Editing an antibody Fv against a ChsH2 OB-fold protein

The target was a ChsH2 C-terminal OB-fold domain-containing protein from Actinomycetota, possibly a single domain of it: MPDPRPQVDTSEGPLVVGVKCRSCRHPMATPRPVCAACGGQVEEAGFGPTGTVYASTVVRIAVGDRTPPYALAYVDLDDGPRILAHVAGAEVSAPAVESRVRLLAPRDGDVVVEVVA

The starting binder was an antibody Fv with heavy and light variable domains: VH: QVQLQQSGPRLVRPSQTLSLTCAISGDSINRTGTRWSWIRQSPSRGLEWLGRTASFLFPTNDYAVSVKSRITVNPDTSRNQFTLQLNSVTPEDTALYYCARSQIKSKGSSLNAFDYWGQGTLVTVSS VL: QSALTQPASVSGSPGQSITISCTGTSSDVDRYDSFNWYQQHPDKAPKVLLYEDSRRASGVSSRFSGSKSGNTASLTISGLQAEDQADYHCSSLGDGNTIVFGGGTKLTVL

Predicted starting complex, target first:
Amino acid sequence: MPDPRPQVDTSEGPLVVGVKCRSCRHPMATPRPVCAACGGQVEEAGFGPTGTVYASTVVRIAVGDRTPPYALAYVDLDDGPRILAHVAGAEVSAPAVESRVRLLAPRDGDVVVEVVA
Amino acid sequence: QVQLQQSGPRLVRPSQTLSLTCAISGDSINRTGTRWSWIRQSPSRGLEWLGRTASFLFPTNDYAVSVKSRITVNPDTSRNQFTLQLNSVTPEDTALYYCARSQIKSKGSSLNAFDYWGQGTLVTVSS
Amino acid sequence: QSALTQPASVSGSPGQSITISCTGTSSDVDRYDSFNWYQQHPDKAPKVLLYEDSRRASGVSSRFSGSKSGNTASLTISGLQAEDQADYHCSSLGDGNTIVFGGGTKLTVL
Repeated sequence: MPDPRPQVDTSEGPLVVGVKCRSCRHPMATPRPVCAACGGQVEEAGFGPTGTVYASTVVRIAVGDRTPPYALAYVDLDDGPRILAHVAGAEVSAPAVESRVRLLAPRDGDVVVEVVA
Repeated sequence: QVQLQQSGPRLVRPSQTLSLTCAISGDSINRTGTRWSWIRQSPSRGLEWLGRTASFLFPTNDYAVSVKSRITVNPDTSRNQFTLQLNSVTPEDTALYYCARSQIKSKGSSLNAFDYWGQGTLVTVSS
Repeated sequence: QSALTQPASVSGSPGQSITISCTGTSSDVDRYDSFNWYQQHPDKAPKVLLYEDSRRASGVSSRFSGSKSGNTASLTISGLQAEDQADYHCSSLGDGNTIVFGGGTKLTVL
């Protein structure tokens, strides 16, 4: 798997497509051959579209081909794993911890969320 | 609207290969979050899942143990369709064959329920 | 000999509630999960009613509900109507991420 980023399906609204453990129900945003928590069998699962900001920041230094400033957040999806996402419309200030967000369509392979009003 | 349209022969002789095609409209066969299955139905065994396409996350097909040695499911991205090939058929393979989609839904949902089905193709295996 | 056992038939009168069971034939309670239910009218393809044990598919009436206890899933239909007369099938994940179906239940509405 060359791209380490979570994949997002948009057909019935944006969802992260990952895996969950059949035994302990541990959610994983990217594919793994077995459960990272218990070693059990995994199955494909969809996560989102909504979640809560765990932490956020504004990136002000150019990294790779991305043009600063832009906001990033760790987002706890409601039934899913914690993911790293870009926050649309938050270039000058990051959303507060515990802000409610929802997934959008990915942008250049990046996971994107927006704050829910 | 997603629609699955099946085609293929309705009579197959014993020992030959059963081949069916499922054409997809309103969706893409290679879309992340889907898998595409063949399922058959007979009075004696009811519904029986046969196999499904690989996905982005799991790049190998899954097949039912009962047919694993004889079955192949082939996606065709360019025609947006997938085929069933079942080798060495016997009269016990006589059944109504369906293709079906499974789709990730929401909130931690699994990829194992079939939300769209083809119209069905009754295949008779006899001399 | 289906991996999941359903009663062959059930019946009820309009307005009544009925329950159809679906039980894994292995005693290993972790062998089956994510039970789904399908309705099939004569000469029609199955239509998904419930997935993930109890989640209703889009457009499915709240008269249809589901539950799971151990290796047994249950479909309950309340307020029976004549149009509910159909075959009902359950499915589950099985070993090795295979998919297994029950033998089906014919519901008659009298």

The site combined strand residues, including Asp9, Val17, Lys20 and the stretch from Val42 to Gly46, with loop residues such as Ser11, Glu12 and Arg22. The heavy CDRs covered most of it, while the light chain gathered around Arg22. Binder residues are labelled heavy or light, unlabelled residues belong to the target, and numbering runs sequentially along each chain. All structures and binding effects described here were predicted by computation, and none was measured.

1. Heavy S55H and F56V, in CDR-H2, left predicted binding about the same as in the starting design, which remained the running best. Heavy Ser55 had hydrogen-bonded to Glu44, whereas the histidine only grazed Val17, and the valine gave up the contact of heavy Phe56 with Gln7. A new backbone hydrogen bond from light Gly96 to Gln41 may have offset some of the loss.

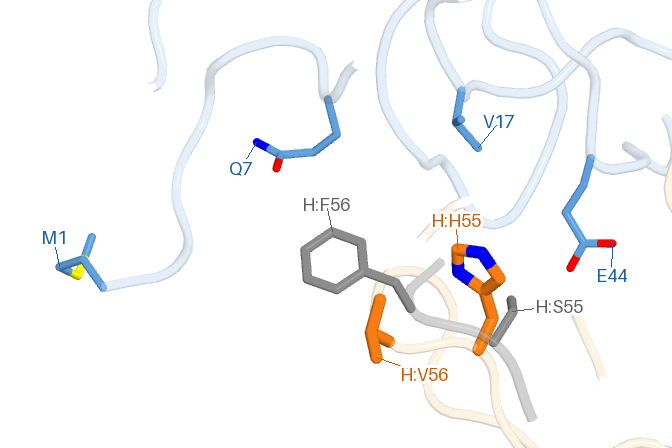
Heavy S55H and F56V are shown near Gln7, Val17 and Glu44, with old side chains in gray, new ones in orange and target residues in blue. The close-ups each come from a single predicted structure, whose polar contacts are dashed; the text follows the consensus of the predictions, so the two can differ.

2. Heavy K105H and S106A, in CDR-H3, were computed to be neutral and were not kept. The salt bridge from heavy Lys105 to Glu12 became a histidine hydrogen bond, and the alanine, like the serine before it, only brushed Leu15. Glu12 apparently did not need a fully charged partner at this position.

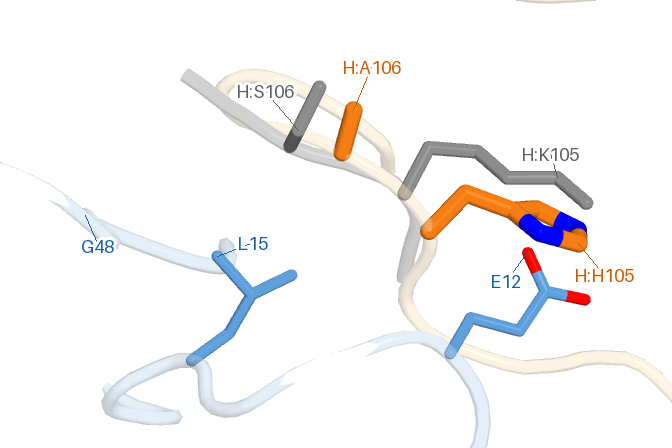
Heavy K105H and S106A are shown with Glu12, Leu15 and Gly48.

3. With light R31T and D33S, in CDR-L1, predicted binding was essentially unchanged, and the starting design stayed in place. Light Asp33 had formed a salt bridge with Arg22 but also lay near the negative Glu43. Serine removed both the attraction and the repulsion while hydrogen-bonding to Arg22, as did the new threonine's backbone. The gains and losses may have cancelled.

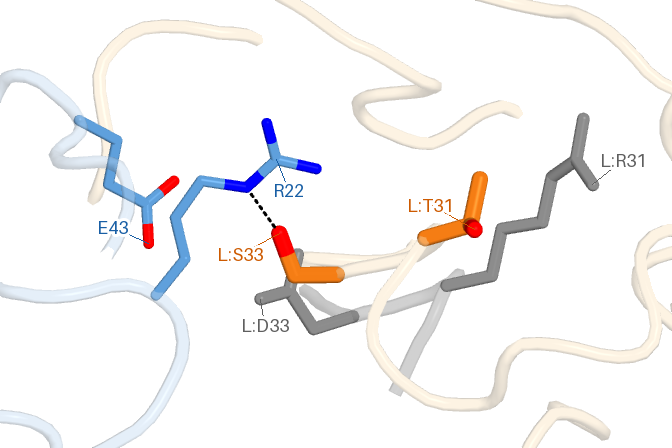
Light R31T and D33S are shown with Arg22 and Glu43.

4. Heavy I104V and S106A had a positive predicted effect, and this variant became the running best. Heavy Ile104 had rested against Ala45 and Gly46; valine, one carbon smaller, kept both and added Val17. Heavy Ala106 now settled against Leu15. Smaller nonpolar side chains may have let CDR-H3 sit more snugly. The alanine had brought no gain in variant 2, which suggested a role for the valine or the combination.

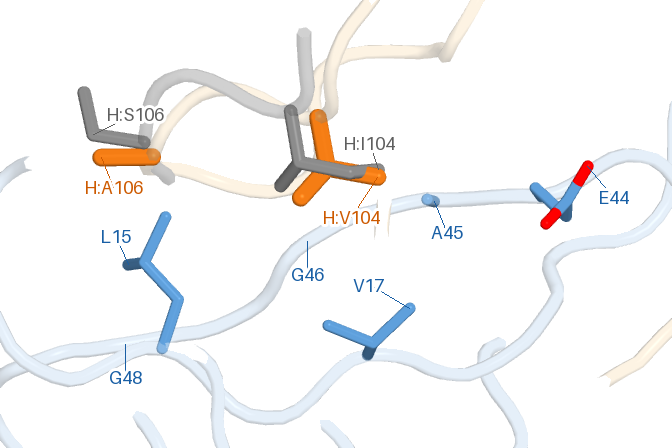
Heavy I104V and S106A are shown with Leu15, Val17, Ala45 and Gly46.

5. Heavy F56I and K107P made predicted binding weaker than in the running best and were dropped. The backbone of heavy Lys107 had hydrogen-bonded to Gly48 and Asp79, and proline kept neither bond. Proline lacks an amide hydrogen and restricts backbone shape, a plausible handicap in a loop that bound through its main chain. The isoleucine lost the Gln7 contact, although variant 1 had tolerated that loss.

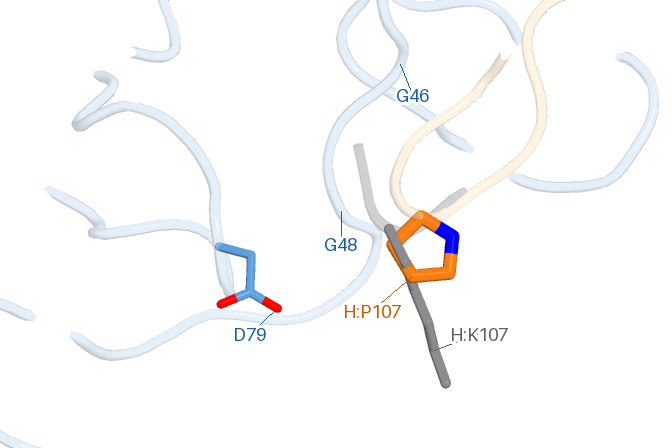
Heavy K107P is shown with Gly46, Gly48 and Asp79.

6. Heavy G108H with light D33E was computed to be unfavorable, so variant 4 remained the running best. Histidine kept the glycine's backbone bonds to Lys20 and Gly46 and reached Phe47, but lost the bond to Asp79. Nearby, heavy Leu111 lost its main-chain bond to Glu44, and the packing gained in variant 4 disappeared. Light Glu33 retained the aspartate's salt bridges to Arg22 and Arg25, so a displaced CDR-H3 seemed the likelier cause.

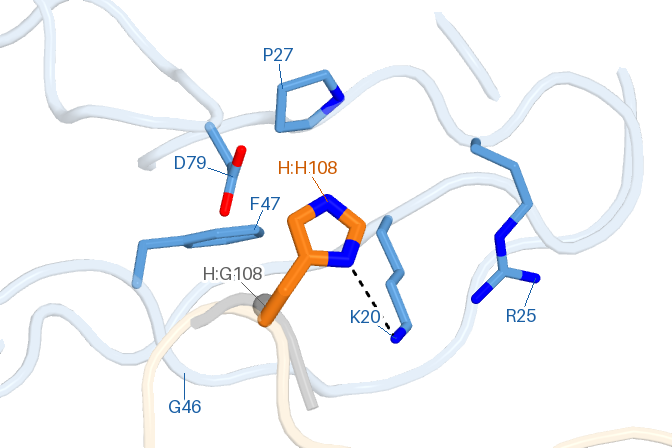
Heavy G108H is shown with Lys20, Gly46, Phe47 and Asp79.

7. For heavy V104L with light R31Y, the predicted effect was strongly negative, and neither edit was kept. Leucine still touched Val17 and Ala45 but no longer Gly46, and the bond between heavy Leu111 and Glu44 broke again. Tyrosine lost the backbone hydrogen bond that light Arg31 made to Arg22 in the running best. The longer leucine may have shifted CDR-H3, but either edit could have contributed.

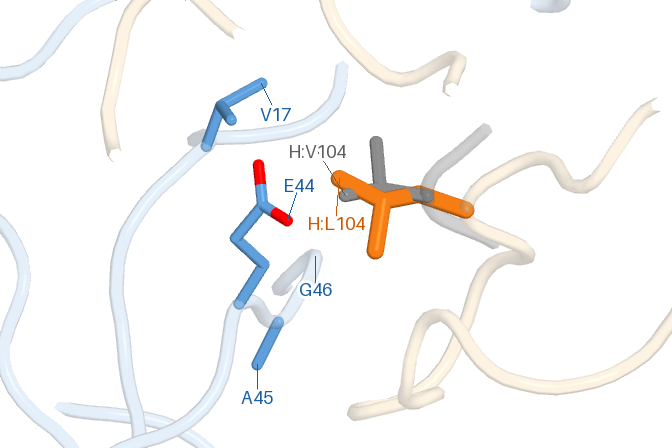
Heavy V104L is shown with Val17, Glu44, Ala45 and Gly46.

8. Heavy G108H and S109H gave weaker predicted binding and were discarded. The original glycine and serine had both bonded to the Gly46 backbone, whereas the histidines made only glancing contacts. The flanking main-chain bonds, heavy Lys107 to Gly48 and heavy Leu111 to Glu44, also vanished. Adjacent rings were probably too bulky for a loop lying so close to the target strand.

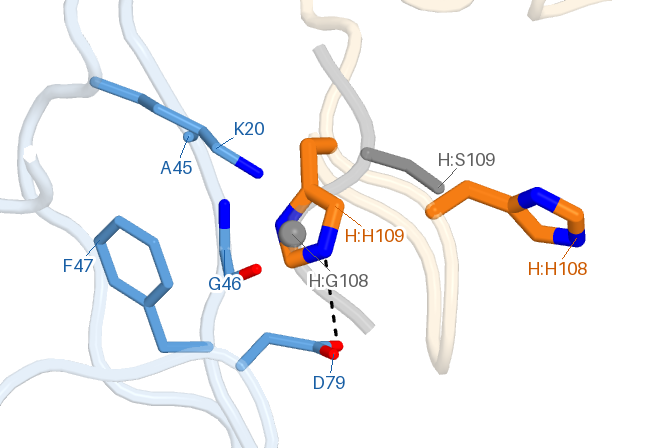
Heavy G108H and S109H are shown with Lys20, Ala45, Gly46 and Asp79.

9. The pair of heavy T32I and K105H was computed to be favorable and was carried into a new running best. In CDR-H1, heavy Thr32 had touched Val17; isoleucine, also beta-branched but larger and nonpolar, reached Gln7 as well. Heavy His105 again exchanged the Glu12 salt bridge for a hydrogen bond. Since that exchange had been part of a neutral pair in variant 2, the added packing was the likelier source of the gain, though it was not tested alone.

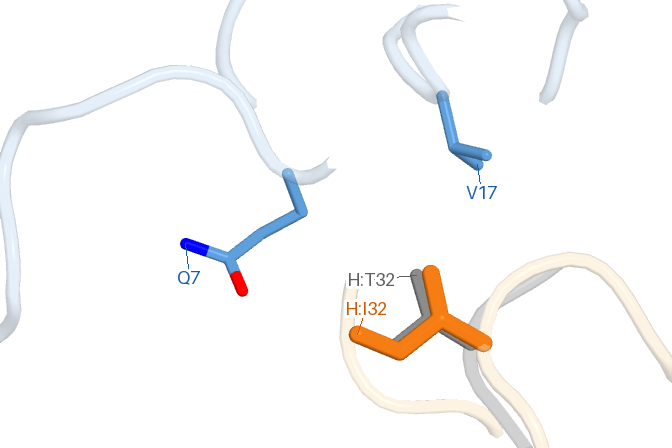
Heavy T32I is shown with Gln7 and Val17.

10. Heavy V104L and K107G had a negative predicted effect, leaving variant 9 as the running best. Leucine kept the valine's contacts and added Glu44, but glycine lost the backbone bond to Gly48. Heavy Ser109 and heavy Leu111 also lost their main-chain bonds to Gly46 and Glu44. Leucine's shape, glycine's flexibility or both may have loosened the loop by more than the extra packing could repay.

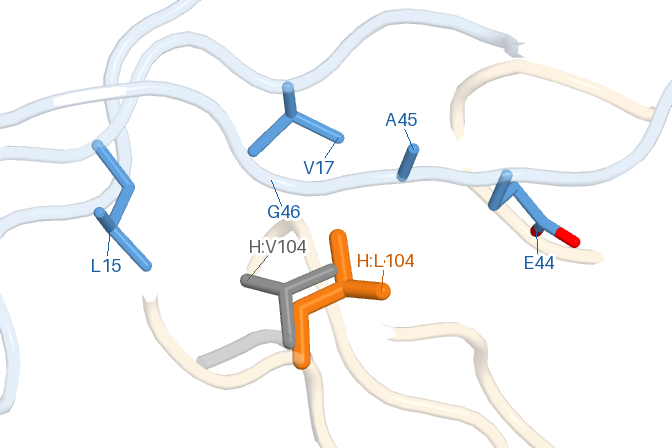
Heavy V104L is shown with Leu15, Val17 and Glu44 through Gly46.

11. With heavy R31Y and light G94L, predicted binding was much weaker, and the variant was set aside. Heavy Arg31 had made a salt bridge to Asp9 and a hydrogen bond to Ser11. Tyrosine lay against Asp9, Thr10 and Ser11 but supplied neither interaction. In CDR-L3, leucine lost the backbone bond from light Gly94 to Arg22. Both edits removed polar contacts, and their costs could not be separated.

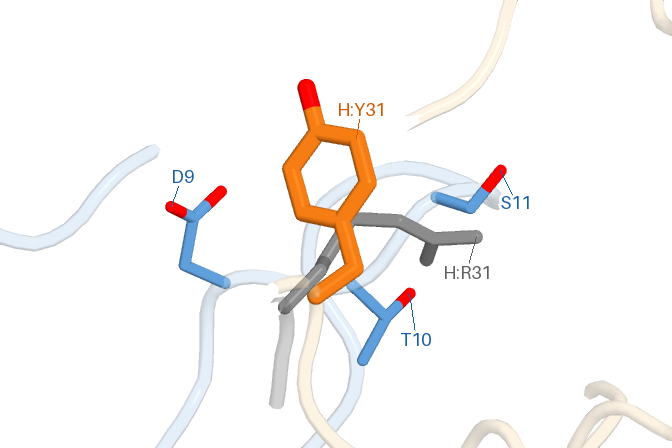
Heavy R31Y is shown with Asp9, Thr10 and Ser11.

12. Heavy Q103V and L111P were computed to be highly unfavorable and were not retained. Heavy Gln103 had hydrogen-bonded to Glu12, while the short, nonpolar valine found no lasting partner. Proline still touched Glu44, as heavy Leu111 had, but lost the main-chain bond, consistent with its missing amide hydrogen. Contacts gained elsewhere, including a salt bridge from heavy Arg101 to Glu12, evidently did not compensate.

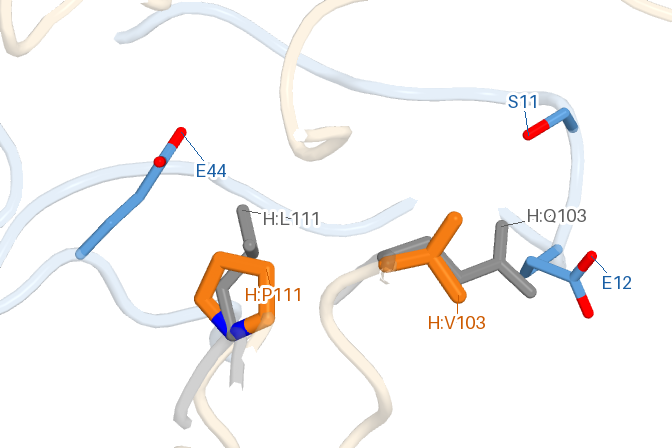
Heavy Q103V and L111P are shown with Ser11, Glu12 and Glu44.

13. Heavy F56T and S109H weakened predicted binding, and the running best stood. Threonine lost the phenylalanine's contact with Gln7. Histidine preserved the backbone bond to Gly46, but neighboring heavy Ser110 lost its hydrogen bond to Lys20, and heavy His105 its bond to Glu12. As in variant 8, a ring at heavy position 109 may have disturbed the surrounding loop.

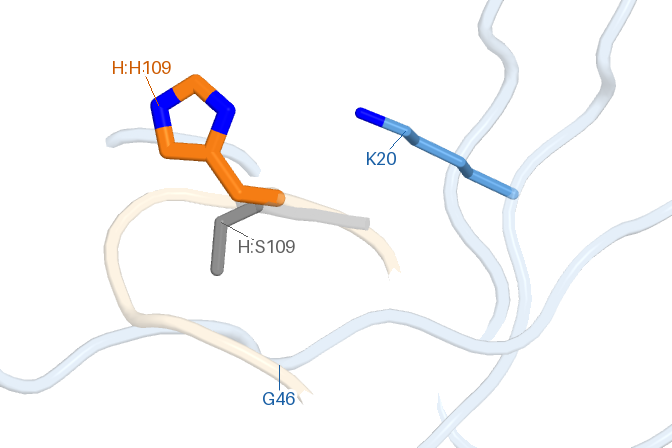
Heavy S109H is shown with Lys20 and Gly46.

14. The predicted effect of heavy R31Q and S109Y was strongly negative, so both were dropped. Glutamine stayed against Ser11 but lost the arginine's hydrogen bond there and its salt bridge to Asp9. Tyrosine kept the backbone bond to Gly46. As in variant 11, heavy Gln103 and heavy His105 lost their bonds to Glu12. The parallel suggested that heavy Arg31 anchored this acidic patch, though the tyrosine's bulk may also have mattered.

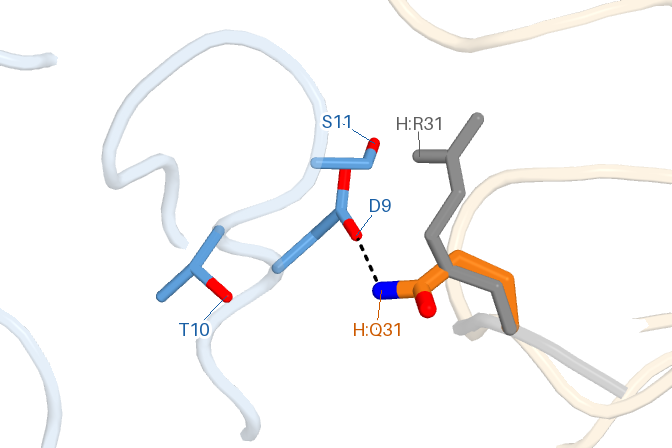
Heavy R31Q is shown with Asp9, Thr10 and Ser11.

15. Heavy F56R with light E52D made no appreciable difference to predicted binding and was not adopted. Arginine only skimmed Gln7, where phenylalanine had rested. In CDR-L2, the shorter aspartate lost the salt bridge from light Glu52 to Lys20. Neither contact appeared essential, a reminder that a salt bridge can contribute little once the cost of shedding water is paid.

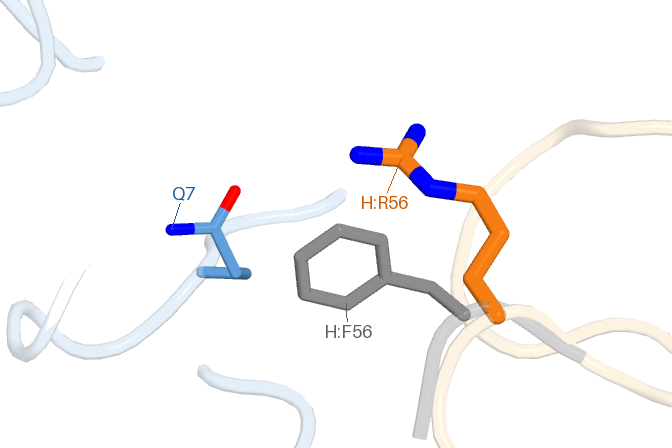
Heavy F56R is shown with Gln7.

16. Heavy G33V and R35W, in CDR-H1, led to far weaker predicted binding and were rejected. Valine made contacts with Asp9 and Val17 where glycine had offered little, but heavy Ile32 lost its own hold on Val17. Tryptophan could not replace the salt bridge from heavy Arg35 to Glu44, and CDR-H3 lost bonds to Gly48 and Lys20. The missing charge and the added bulk were both plausible causes.

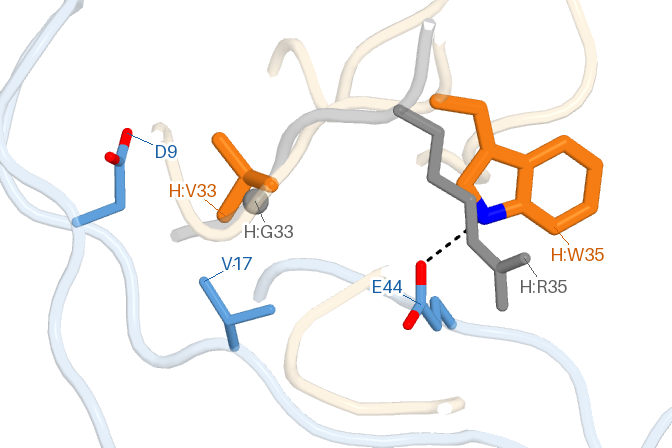
Heavy G33V and R35W are shown with Asp9, Val17 and Glu44.

17. With heavy L57V and S109G, predicted binding was stronger, and the variant replaced the running best. Valine kept the leucine's contacts with Pro31 and Glu44 while giving up Val17 and Gly18, and glycine preserved the backbone bond to Gly46. Some other contacts were lost, but heavy Ile32 gained Val8, heavy Phe56 gained Pro31 and heavy Phe58 gained Glu43. Trimming one or both side chains may have allowed a better overall fit.

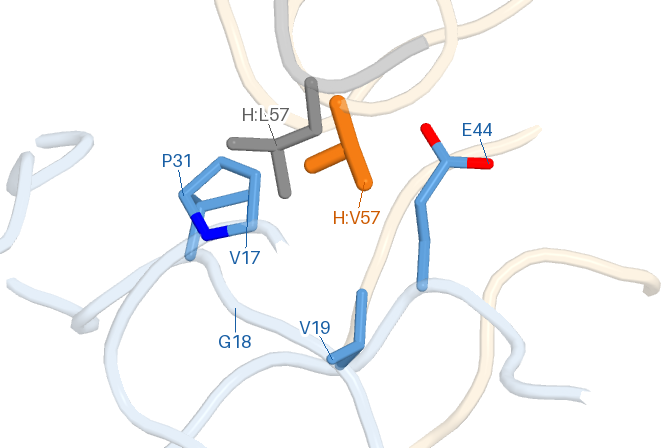
Heavy L57V is shown with Val17, Gly18, Val19, Pro31 and Glu44.

Variant 17 was the best design overall, with much stronger predicted binding than the start. It carried heavy T32I, L57V, I104V, K105H, S106A and S109G, and its light chain was unchanged.

The final sequence was: VH: QVQLQQSGPRLVRPSQTLSLTCAISGDSINRIGTRWSWIRQSPSRGLEWLGRTASFVFPTNDYAVSVKSRITVNPDTSRNQFTLQLNSVTPEDTALYYCARSQVHAKGGSLNAFDYWGQGTLVTVSS VL: QSALTQPASVSGSPGQSITISCTGTSSDVDRYDSFNWYQQHPDKAPKVLLYEDSRRASGVSSRFSGSKSGNTASLTISGLQAEDQADYHCSSLGDGNTIVFGGGTKLTVL

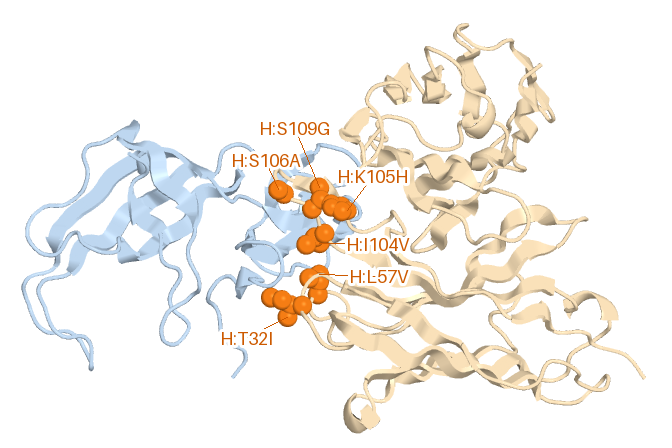
The final complex is shown with the target in pale blue, the binder in pale orange and the side chains that differ from the start as orange spheres.

Taken together, the predictions favored a CDR-H3 whose main chain, from heavy position 107 to 111, hydrogen-bonded to Glu44, Gly46 and Gly48. Every variant that lost the bond between heavy Leu111 and Glu44 had weaker predicted binding. They also favored arginine at heavy positions 31 and 35, facing Asp9 and Glu44, and polar partners such as heavy Gln103 for Glu12. The light chain held Arg22 through light Asp33 and backbone groups, including that of light Gly94.

For packing, the favored design used isoleucine at heavy 32, valine at heavy 57 and 104, alanine at heavy 106 and glycine at heavy 108 and 109. Heavy 55, 56 and 105 and light 33 and 52 each tolerated at least one substitution. Because edits came in pairs, these single-position preferences remained inferences. With that caution, the predictions argued against removing either CDR-H1 arginine, placing leucine at heavy 104, adding rings at heavy 108 or 109, or introducing proline where the CDR-H3 backbone met the target.